An arginine on a helix near the target's C-terminus stands out in this site, offering a positive charge between a hydrophobic patch and a run of acidic residues. The target is a helix-turn-helix transcriptional regulator from Comamonadaceae, possibly one domain of it, and the binder is an antibody Fv. Nothing here is measured: every structure and effect on binding is a model's prediction.

Target: MERTFSTSEEPTPEERAASSFRMLEAACREAGHFITGDGRVTDEAVAGLLGIAKDTLANWRAEGKGPRHYRIGIKGGRVTYRLDDLARWIESTRDDGPC

Starting design: VH: QVQLVQSGAEVKKPGSSVKVSCKASGGTLSRSTISWVRQAPGQGLEWMGWIRFRNGKANYAQKFQGRVIITADESSNTAYMELNSLKSEDTAVYYCAKESYTYDEESDVWIEIGLDIWGQGTMVTVSS VL: DIVLTQTPLSLPVSLGDQASISCRSSQSSLLLEVLVGIHWYLQKPGQSPKLLIYKTSNRVSGVPDRFSGSGSGTDFTLKISRVEAEDLGVYFCSQDDLRGPVTFGAGTKLELK

Co-folded model of the target and the binder:
Amino acid sequence: MERTFSTSEEPTPEERAASSFRMLEAACREAGHFITGDGRVTDEAVAGLLGIAKDTLANWRAEGKGPRHYRIGIKGGRVTYRLDDLARWIESTRDDGPC
Amino acid sequence: QVQLVQSGAEVKKPGSSVKVSCKASGGTLSRSTISWVRQAPGQGLEWMGWIRFRNGKANYAQKFQGRVIITADESSNTAYMELNSLKSEDTAVYYCAKESYTYDEESDVWIEIGLDIWGQGTMVTVSS
Amino acid sequence: DIVLTQTPLSLPVSLGDQASISCRSSQSSLLLEVLVGIHWYLQKPGQSPKLLIYKTSNRVSGVPDRFSGSGSGTDFTLKISRVEAEDLGVYFCSQDDLRGPVTFGAGTKLELK
Repeated sequence: MERTFSTSEEPTPEERAASSFRMLEAACREAGHFITGDGRVTDEAVAGLLGIAKDTLANWRAEGKGPRHYRIGIKGGRVTYRLDDLARWIESTRDDGPC
Repeated sequence: QVQLVQSGAEVKKPGSSVKVSCKASGGTLSRSTISWVRQAPGQGLEWMGWIRFRNGKANYAQKFQGRVIITADESSNTAYMELNSLKSEDTAVYYCAKESYTYDEESDVWIEIGLDIWGQGTMVTVSS
Repeated sequence: DIVLTQTPLSLPVSLGDQASISCRSSQSSLLLEVLVGIHWYLQKPGQSPKLLIYKTSNRVSGVPDRFSGSGSGTDFTLKISRVEAEDLGVYFCSQDDLRGPVTFGAGTKLELK
């Protein structure tokens, strides 16, 4: 069965985010990062994906910027990130650009 | 197959502005991203910015921020790059280029191919 | 911004030689390796650049299989198994970090000895 090849039209932001999520999920599994049943990973995994220090990512959280994060547990619980939120954040950053 | 045709060569004085056009034929740019890349004589490639026709959003390299304006006219299927406050260092060939994509049905992912379709280039010479 | 350093800047060859061009990025991330990768372009004199390889190792349709791309981390390579006359010109690597400007290497001129 020959594959269907799409032409020069770019995917929508939603299609790009879904595609990026699938690629990030596959990369996390290959790297051996644990992914929770609801698609979350640790801040260490996210820092590695973004190519930044874990402390830099923590500073972003304190400043109210960066990908959406979630705290699990009582008082000072572990920080996790959903891979689909990360994918959407990455793709929204691409659309907005530096300026 | 989409083709990009750019406006003709220009000779400009320092301090003036230039506006280069990039018109597509053989297809529409309505869901496309156009980049502008320049090349000074004997030098490498330098990315200036891109524009997405879908929403008119442009993104600029920091070096050109404040001097370059990239716009899109969907009705004429044309992108424009305007560079202001020209200096002799801006003498270069200016290219427009279009990003292309492939879709892998098996994995359901879109893959960026990069700048696949290039205009012929527009020589801009800045001299007194 | 991600800086791409190409080596060598000039690569003299005889036809039929194997050629190898290196592109080193100033930063590494799974994002660069997973989502974007390195693209390779060939520019012949008087012509616009031509895309050869996308996402590190994928040949554009119509590009001969003597061209191969590879790499990971910060180190990327374009190889030509048997150089032909049509392969002469300047090769550029490129990246699109999802968060910053598109950047190009300085180029490698593949030329006859």

The prefixes H: and L: mark the binder's heavy and light chains, each numbered sequentially; unprefixed residues are the target's. That arginine is Arg94, which begins in a salt bridge with H:Glu112. The starting design is the first running best.

## Candidate 1

H:Lys98→Ser with L:Val34→Ile leaves predicted affinity about level, so the running best stays. The lysine hydrogen-bonds to the Ser8 backbone, while the short serine only grazes that residue. Isoleucine keeps valine's contact with Met23 but loses Ala27. H:Tyr101 picks up Ser8 and Glu9, perhaps offsetting the losses.

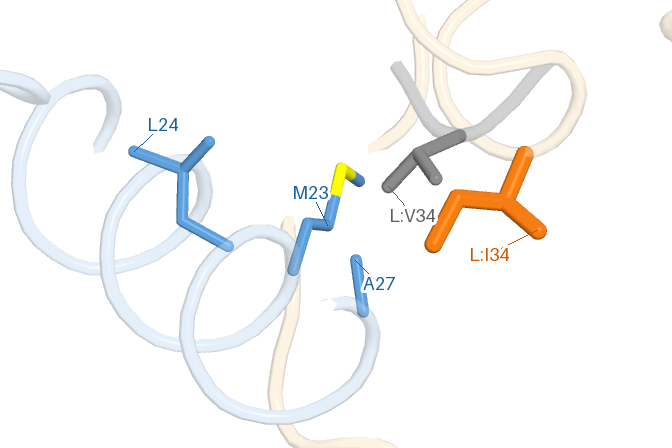
L:Val34→Ile beside Met23, Leu24 and Ala27, with the old side chain gray, the new one orange and target residues blue. Each close-up shows one of several predicted models, with close polar atoms joined by dashes; only those that persist from model to model count as bonds in the text.

## Candidate 2

H:Tyr101→Leu and L:Arg99→His make no appreciable difference to predicted binding and are dropped. Leucine still rests against Glu10 and Pro11, without tyrosine's hydrogen bond to Glu10. Histidine keeps Thr93 but not Trp89. Neither lost contact appears essential in this pose.

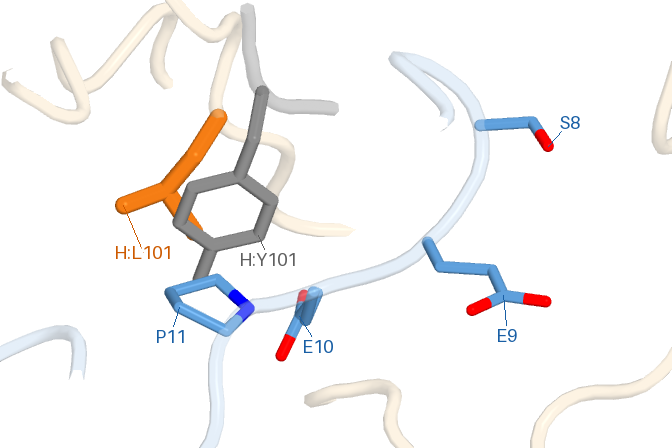
H:Tyr101→Leu with Ser8, Glu9, Glu10 and Pro11.

## Candidate 3

With H:Arg54→Met and L:Leu35→Glu, the design is far less likely to bind, by the model, and is discarded. No reliable complex emerges, so only the old contacts offer clues. The arginine forms a salt bridge with Asp95, and the leucine nestles among Ser20, Met23, Leu24 and Ile90. Burying a carboxylate in that largely nonpolar patch is probably costly, though the lost bridge may contribute.

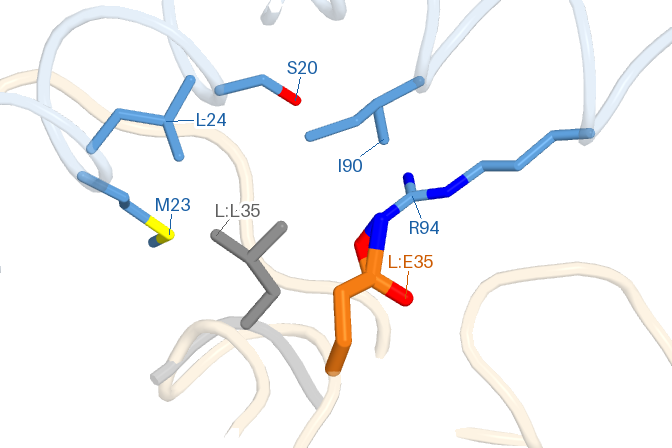
L:Leu35→Glu among Ser20, Met23, Leu24, Ile90 and Arg94.

## Candidate 4

H:Arg52→Lys plus H:Glu112→Tyr is predicted to improve binding, and this becomes the running best. The arginine pairs with Glu10 and Asp95 but sits close to the like-charged Arg16. Lysine instead lies against Asp95 and hydrogen-bonds to the Arg94 backbone. The tyrosine only brushes Arg94, giving up glutamate's salt bridge.

The pose shifts: H:Lys98 now pairs with Glu10, H:Tyr101 reaches Arg16, and H:Arg31 leaves Glu9. Relief of charge repulsion may help, but neither substitution can be credited alone.

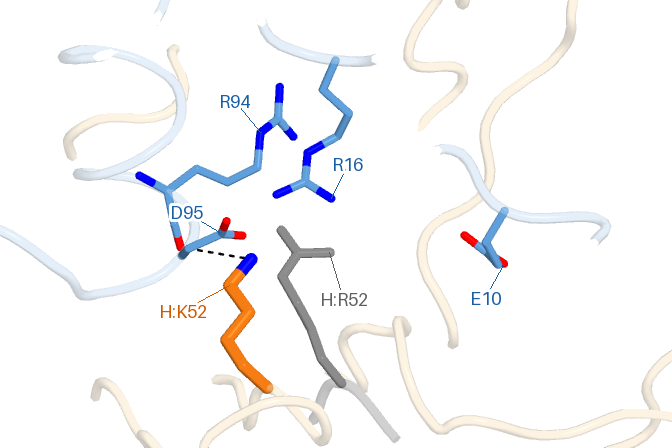
H:Arg52→Lys with Glu10, Arg16, Arg94 and Asp95.

## Candidate 5

Predicted affinity falls sharply with H:Tyr101→Gly and L:Leu35→Trp, and neither is kept. Glycine gives up the tyrosine's contacts with Pro11 and Arg16 and its hydrogen bond to Arg94. Tryptophan touches the same residues as leucine, though its bulk may fit them poorly. The H:Lys98 bridge to Glu10 also goes. Either substitution could be responsible.

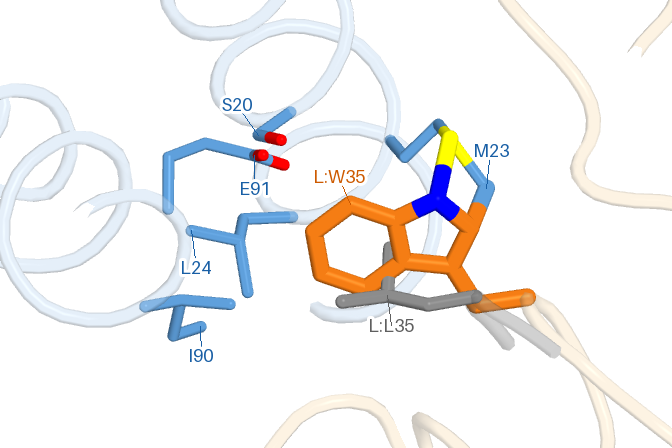
L:Leu35→Trp among Ser20, Met23, Leu24, Ile90 and Glu91.

## Candidate 6

H:Glu99→Asp with L:Ser28→Leu is predicted to bind about as well as the running best, which stands. Glutamate only skims Glu10, and aspartate sits near that like charge with no evident net penalty. Serine and leucine both make just glancing contact with Gly51, so the added hydrophobic surface seems to go unused.

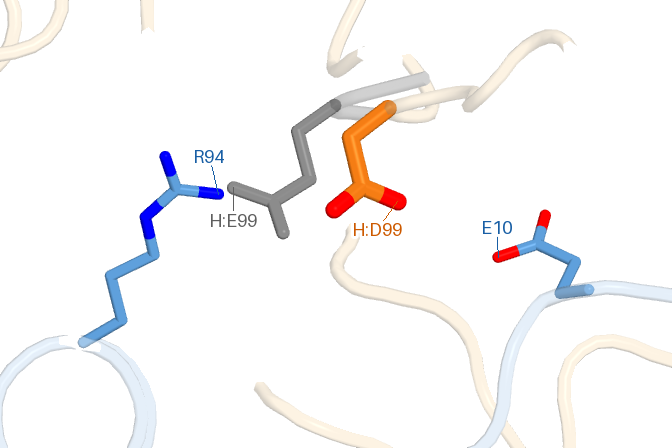
H:Glu99→Asp with Glu10 and Arg94.

## Candidate 7

For H:Tyr101→Trp and L:Arg99→Gln, predicted binding holds steady, and the pair is set aside. Tryptophan loses the hydrogen bond to Arg94 but still covers Pro11, Arg16 and Arg94, and adds Glu10. Another large ring therefore seems acceptable here. Glutamine gives up arginine's hydrogen bond to the Leu50 backbone and only grazes Trp89 and Thr93.

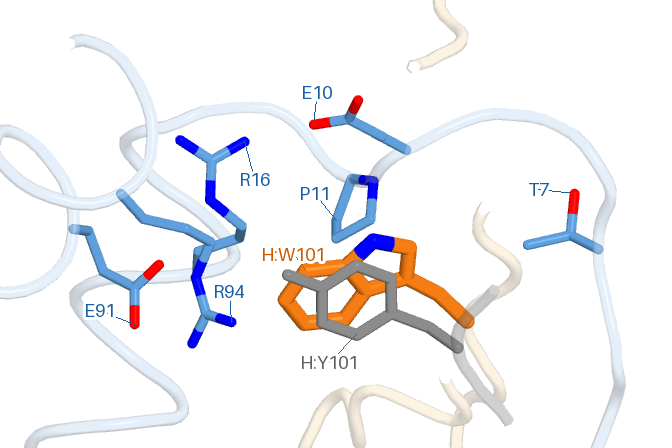
H:Tyr101→Trp with Thr7, Glu10, Pro11, Arg16 and Arg94.

## Candidate 8

Carrying L:Val36→Tyr and L:Arg99→Lys, the design is predicted to bind more tightly and takes over as the running best. Valine has no lasting target contact, whereas the longer tyrosine lies against Arg94 and hydrogen-bonds to it. L:Asp96 also gains a salt bridge to Arg94, and H:Ser32 a hydrogen bond to Glu10. The lysine loses arginine's hold on Leu50 and Trp89. Better engagement of Arg94 is a plausible explanation, though the tyrosine is not tested alone.

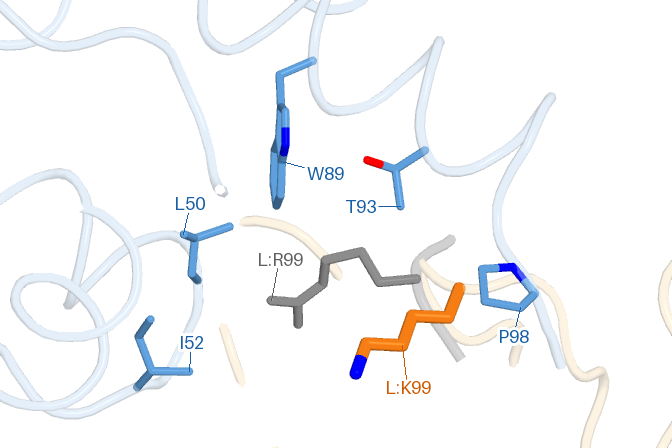
L:Arg99→Lys with Leu50, Trp89, Thr93 and Pro98.

## Candidate 9

H:Arg54→Tyr and H:Asp116→Ala barely move predicted affinity and are not carried forward. Tyrosine keeps the contact with Pro13 and replaces the salt bridge to Asp95 with a hydrogen bond. H:116 has no steady target contact either way. A charge at H:54 thus looks optional, which turns suspicion in candidate 3 toward L:Leu35→Glu.

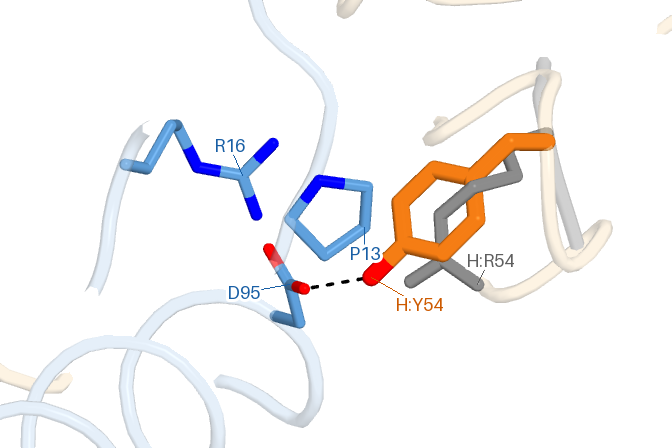
H:Arg54→Tyr with Pro13, Arg16 and Asp95.

## Candidate 10

H:Arg31→Gln together with H:Tyr101→Gly is predicted to bind much worse, leaving the running best in place. Glutamine loses arginine's hydrogen bond to the Glu10 backbone. Glycine makes a backbone hydrogen bond with Phe5 but has no side chain to cover Pro11 and Arg16. Both candidates with this glycine fare badly, suggesting that H:101 needs bulk, although each carries a second substitution.

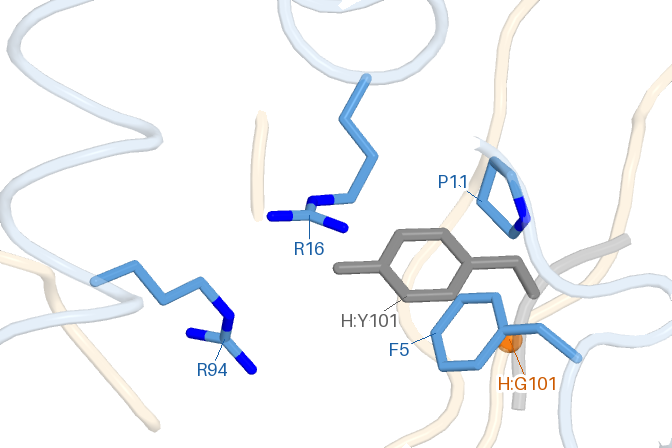
H:Tyr101→Gly with Phe5, Pro11, Arg16 and Arg94.

## Candidate 11

The pairing of H:Glu99→His and L:Leu35→Gln is predicted to impair binding severely and is rejected. In the running best, H:Glu99 forms a salt bridge with Arg94; histidine does not. Glutamine hydrogen-bonds to Ser20 and keeps Met23 but loses Ile90. The pose shifts, and L:Asp96 also lets go of Arg94. A polar amide probably suits the hydrophobic patch poorly, but the lost bridges may matter as much.

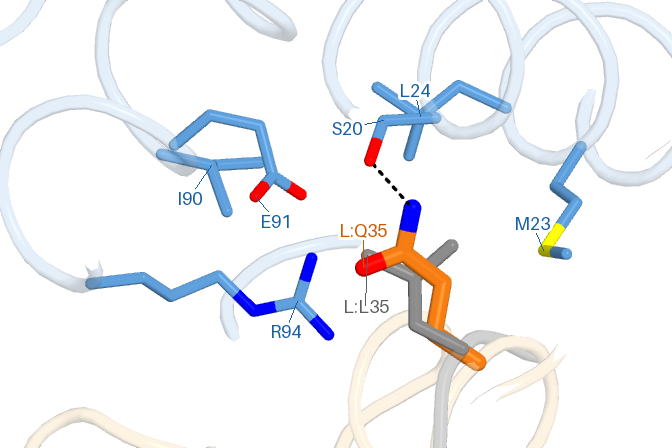
L:Leu35→Gln among Ser20, Met23, Leu24, Ile90 and Arg94.

## Candidate 12

H:Tyr101→Trp and L:Leu30→Tyr give a design predicted to bind far more weakly, so the running best is unchanged. Tryptophan retains Pro11 and Arg16. The new tyrosine still touches Leu49 but loses leucine's backbone hydrogen bond to it and the contact with Ala27. In the shifted pose, H:Lys98 and H:Ser32 release Glu10. Since the tryptophan is tolerated in candidate 7, L:Tyr30 is the likelier cause, although the background differs.

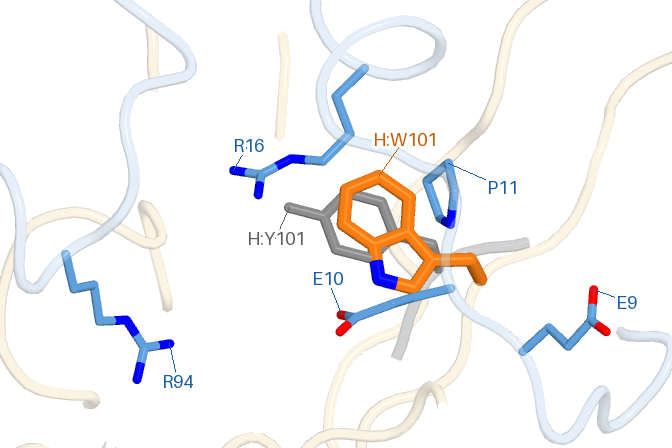
H:Tyr101→Trp with Glu9, Glu10, Pro11, Arg16 and Arg94.

## Candidate 13

H:Asn59→His with H:Trp110→Glu brings a large drop in predicted affinity, and both are dropped. Histidine touches Pro98 as asparagine does. Glutamate keeps Pro11 and the backbone hydrogen bond to Ser19 but loses Glu9. The pose moves, and H:Lys98 parts from Glu10. Replacing a broad ring with a negative charge beside this acidic loop is the more plausible cause.

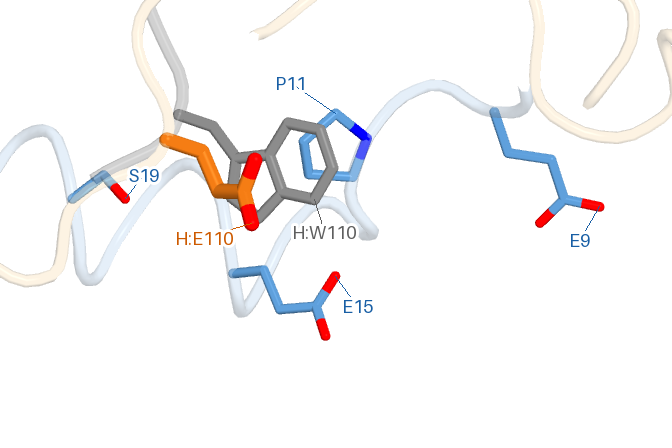
H:Trp110→Glu with Glu9, Pro11, Glu15 and Ser19.

## Candidate 14

H:Gly26→Thr plus L:Asp96→Tyr is predicted to bind worse and is not retained. Threonine loses only glycine's faint contact with Thr7. Tyrosine lies against Arg94 and hydrogen-bonds to it, but cannot form aspartate's salt bridge. The charge may matter, though the threonine could also strain its loop.

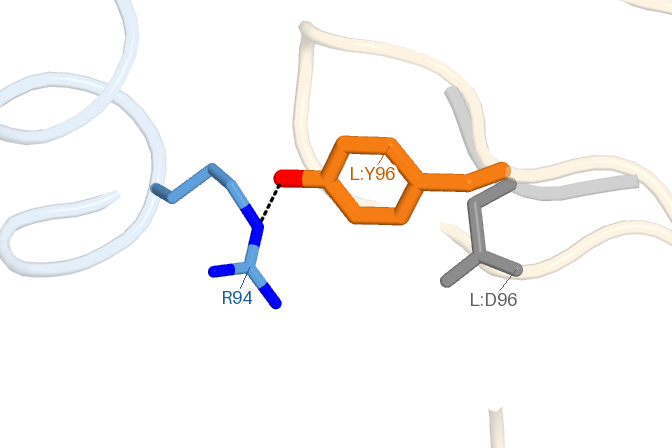
L:Asp96→Tyr beside Arg94.

## Candidate 15

With H:Asp108→Leu and L:Tyr36→Glu, binding is less likely, by the model, and the running best remains. Aspartate only brushes Arg22, and leucine hydrogen-bonds to it through the backbone. Glutamate replaces the tyrosine's contacts with a salt bridge to Arg94, but H:Glu99 and L:Asp96 both lose theirs. The added acid appears to compete with the existing partners.

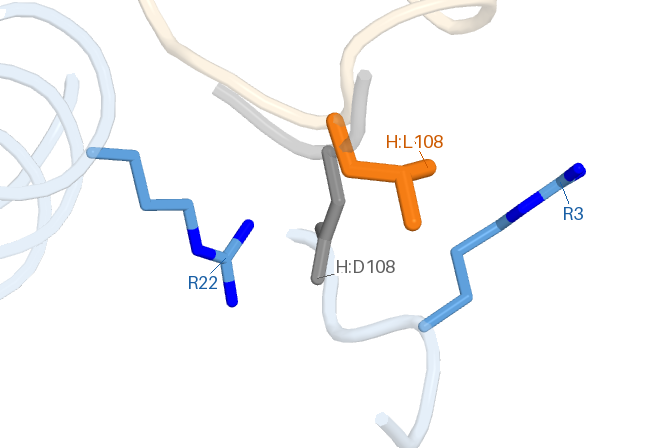
H:Asp108→Leu with Arg3 and Arg22.

## Candidate 16

Predicted affinity rises with H:Ile113→Arg and L:Pro101→Arg, making this the running best. Neither position has steady target contact before or after. Elsewhere, L:Leu31 settles against Leu49, L:Tyr36 moves its hydrogen bond from Arg94 to Glu91, and L:Leu30 loses Ala27. These contacts do not clearly explain the gain; altered loop shape or longer-range attraction to the acidic site is possible.

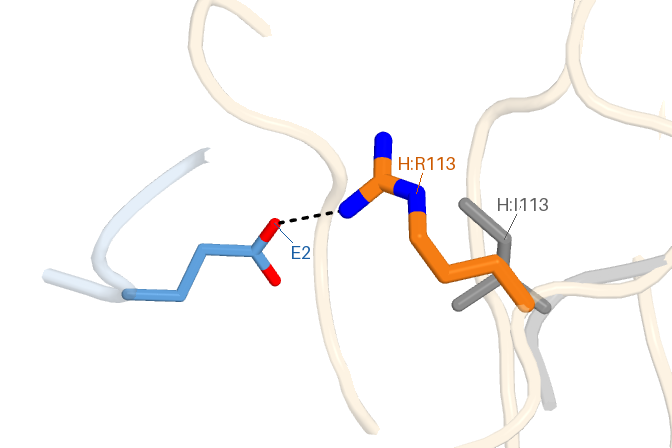
H:Ile113→Arg with Glu2.

## The resulting design

Candidate 16 is the overall best, predicted to bind far better than the starting design, with a confidently modelled interface. It carries H:Arg52→Lys, H:Glu112→Tyr, H:Ile113→Arg, L:Val36→Tyr, L:Arg99→Lys and L:Pro101→Arg.

Final design: VH: QVQLVQSGAEVKKPGSSVKVSCKASGGTLSRSTISWVRQAPGQGLEWMGWIKFRNGKANYAQKFQGRVIITADESSNTAYMELNSLKSEDTAVYYCAKESYTYDEESDVWIYRGLDIWGQGTMVTVSS VL: DIVLTQTPLSLPVSLGDQASISCRSSQSSLLLEVLYGIHWYLQKPGQSPKLLIYKTSNRVSGVPDRFSGSGSGTDFTLKISRVEAEDLGVYFCSQDDLKGRVTFGAGTKLELK

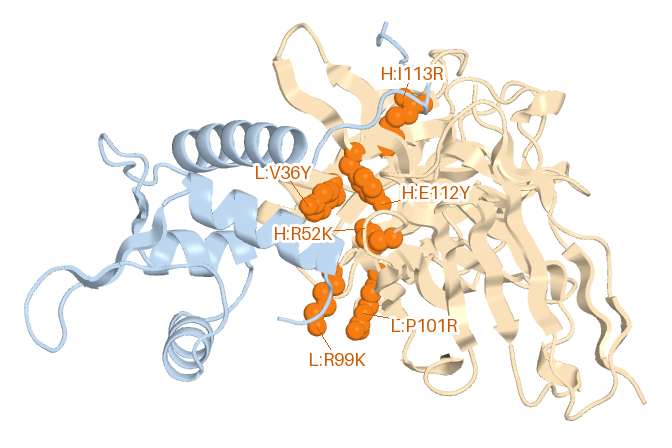
The whole final complex, with the target pale blue, the binder pale orange and side chains that differ from the start as orange spheres.

## What the target wants

Around Arg94, the predictions favor a mix of acids and aromatics: H:Glu99 and L:Asp96 for salt bridges, H:Tyr112 for a hydrogen bond, and L:Tyr36 alongside. They also favor aliphatic side chains on the hydrophobic surface, with L:Leu35 against Met23, Leu24 and Ile90, and L:Leu30 and L:Leu31 against Leu49.

The acidic stretches suit positive or hydrogen-bonding partners, such as H:Arg31, H:Ser32 and H:Lys98 at Glu10, and H:Lys52 and H:Arg54 at Asp95. Pro11 is best covered by large side chains at H:101 and H:110. L:99, by contrast, accepts varied residues.

Because substitutions come in pairs, the cautions are inferences. The predictions favor avoiding polar, charged or oversized replacements at L:35, tyrosine at L:30, glycine at H:101 and an acid at H:110. They also favor keeping the existing acids at Arg94 without crowding in another.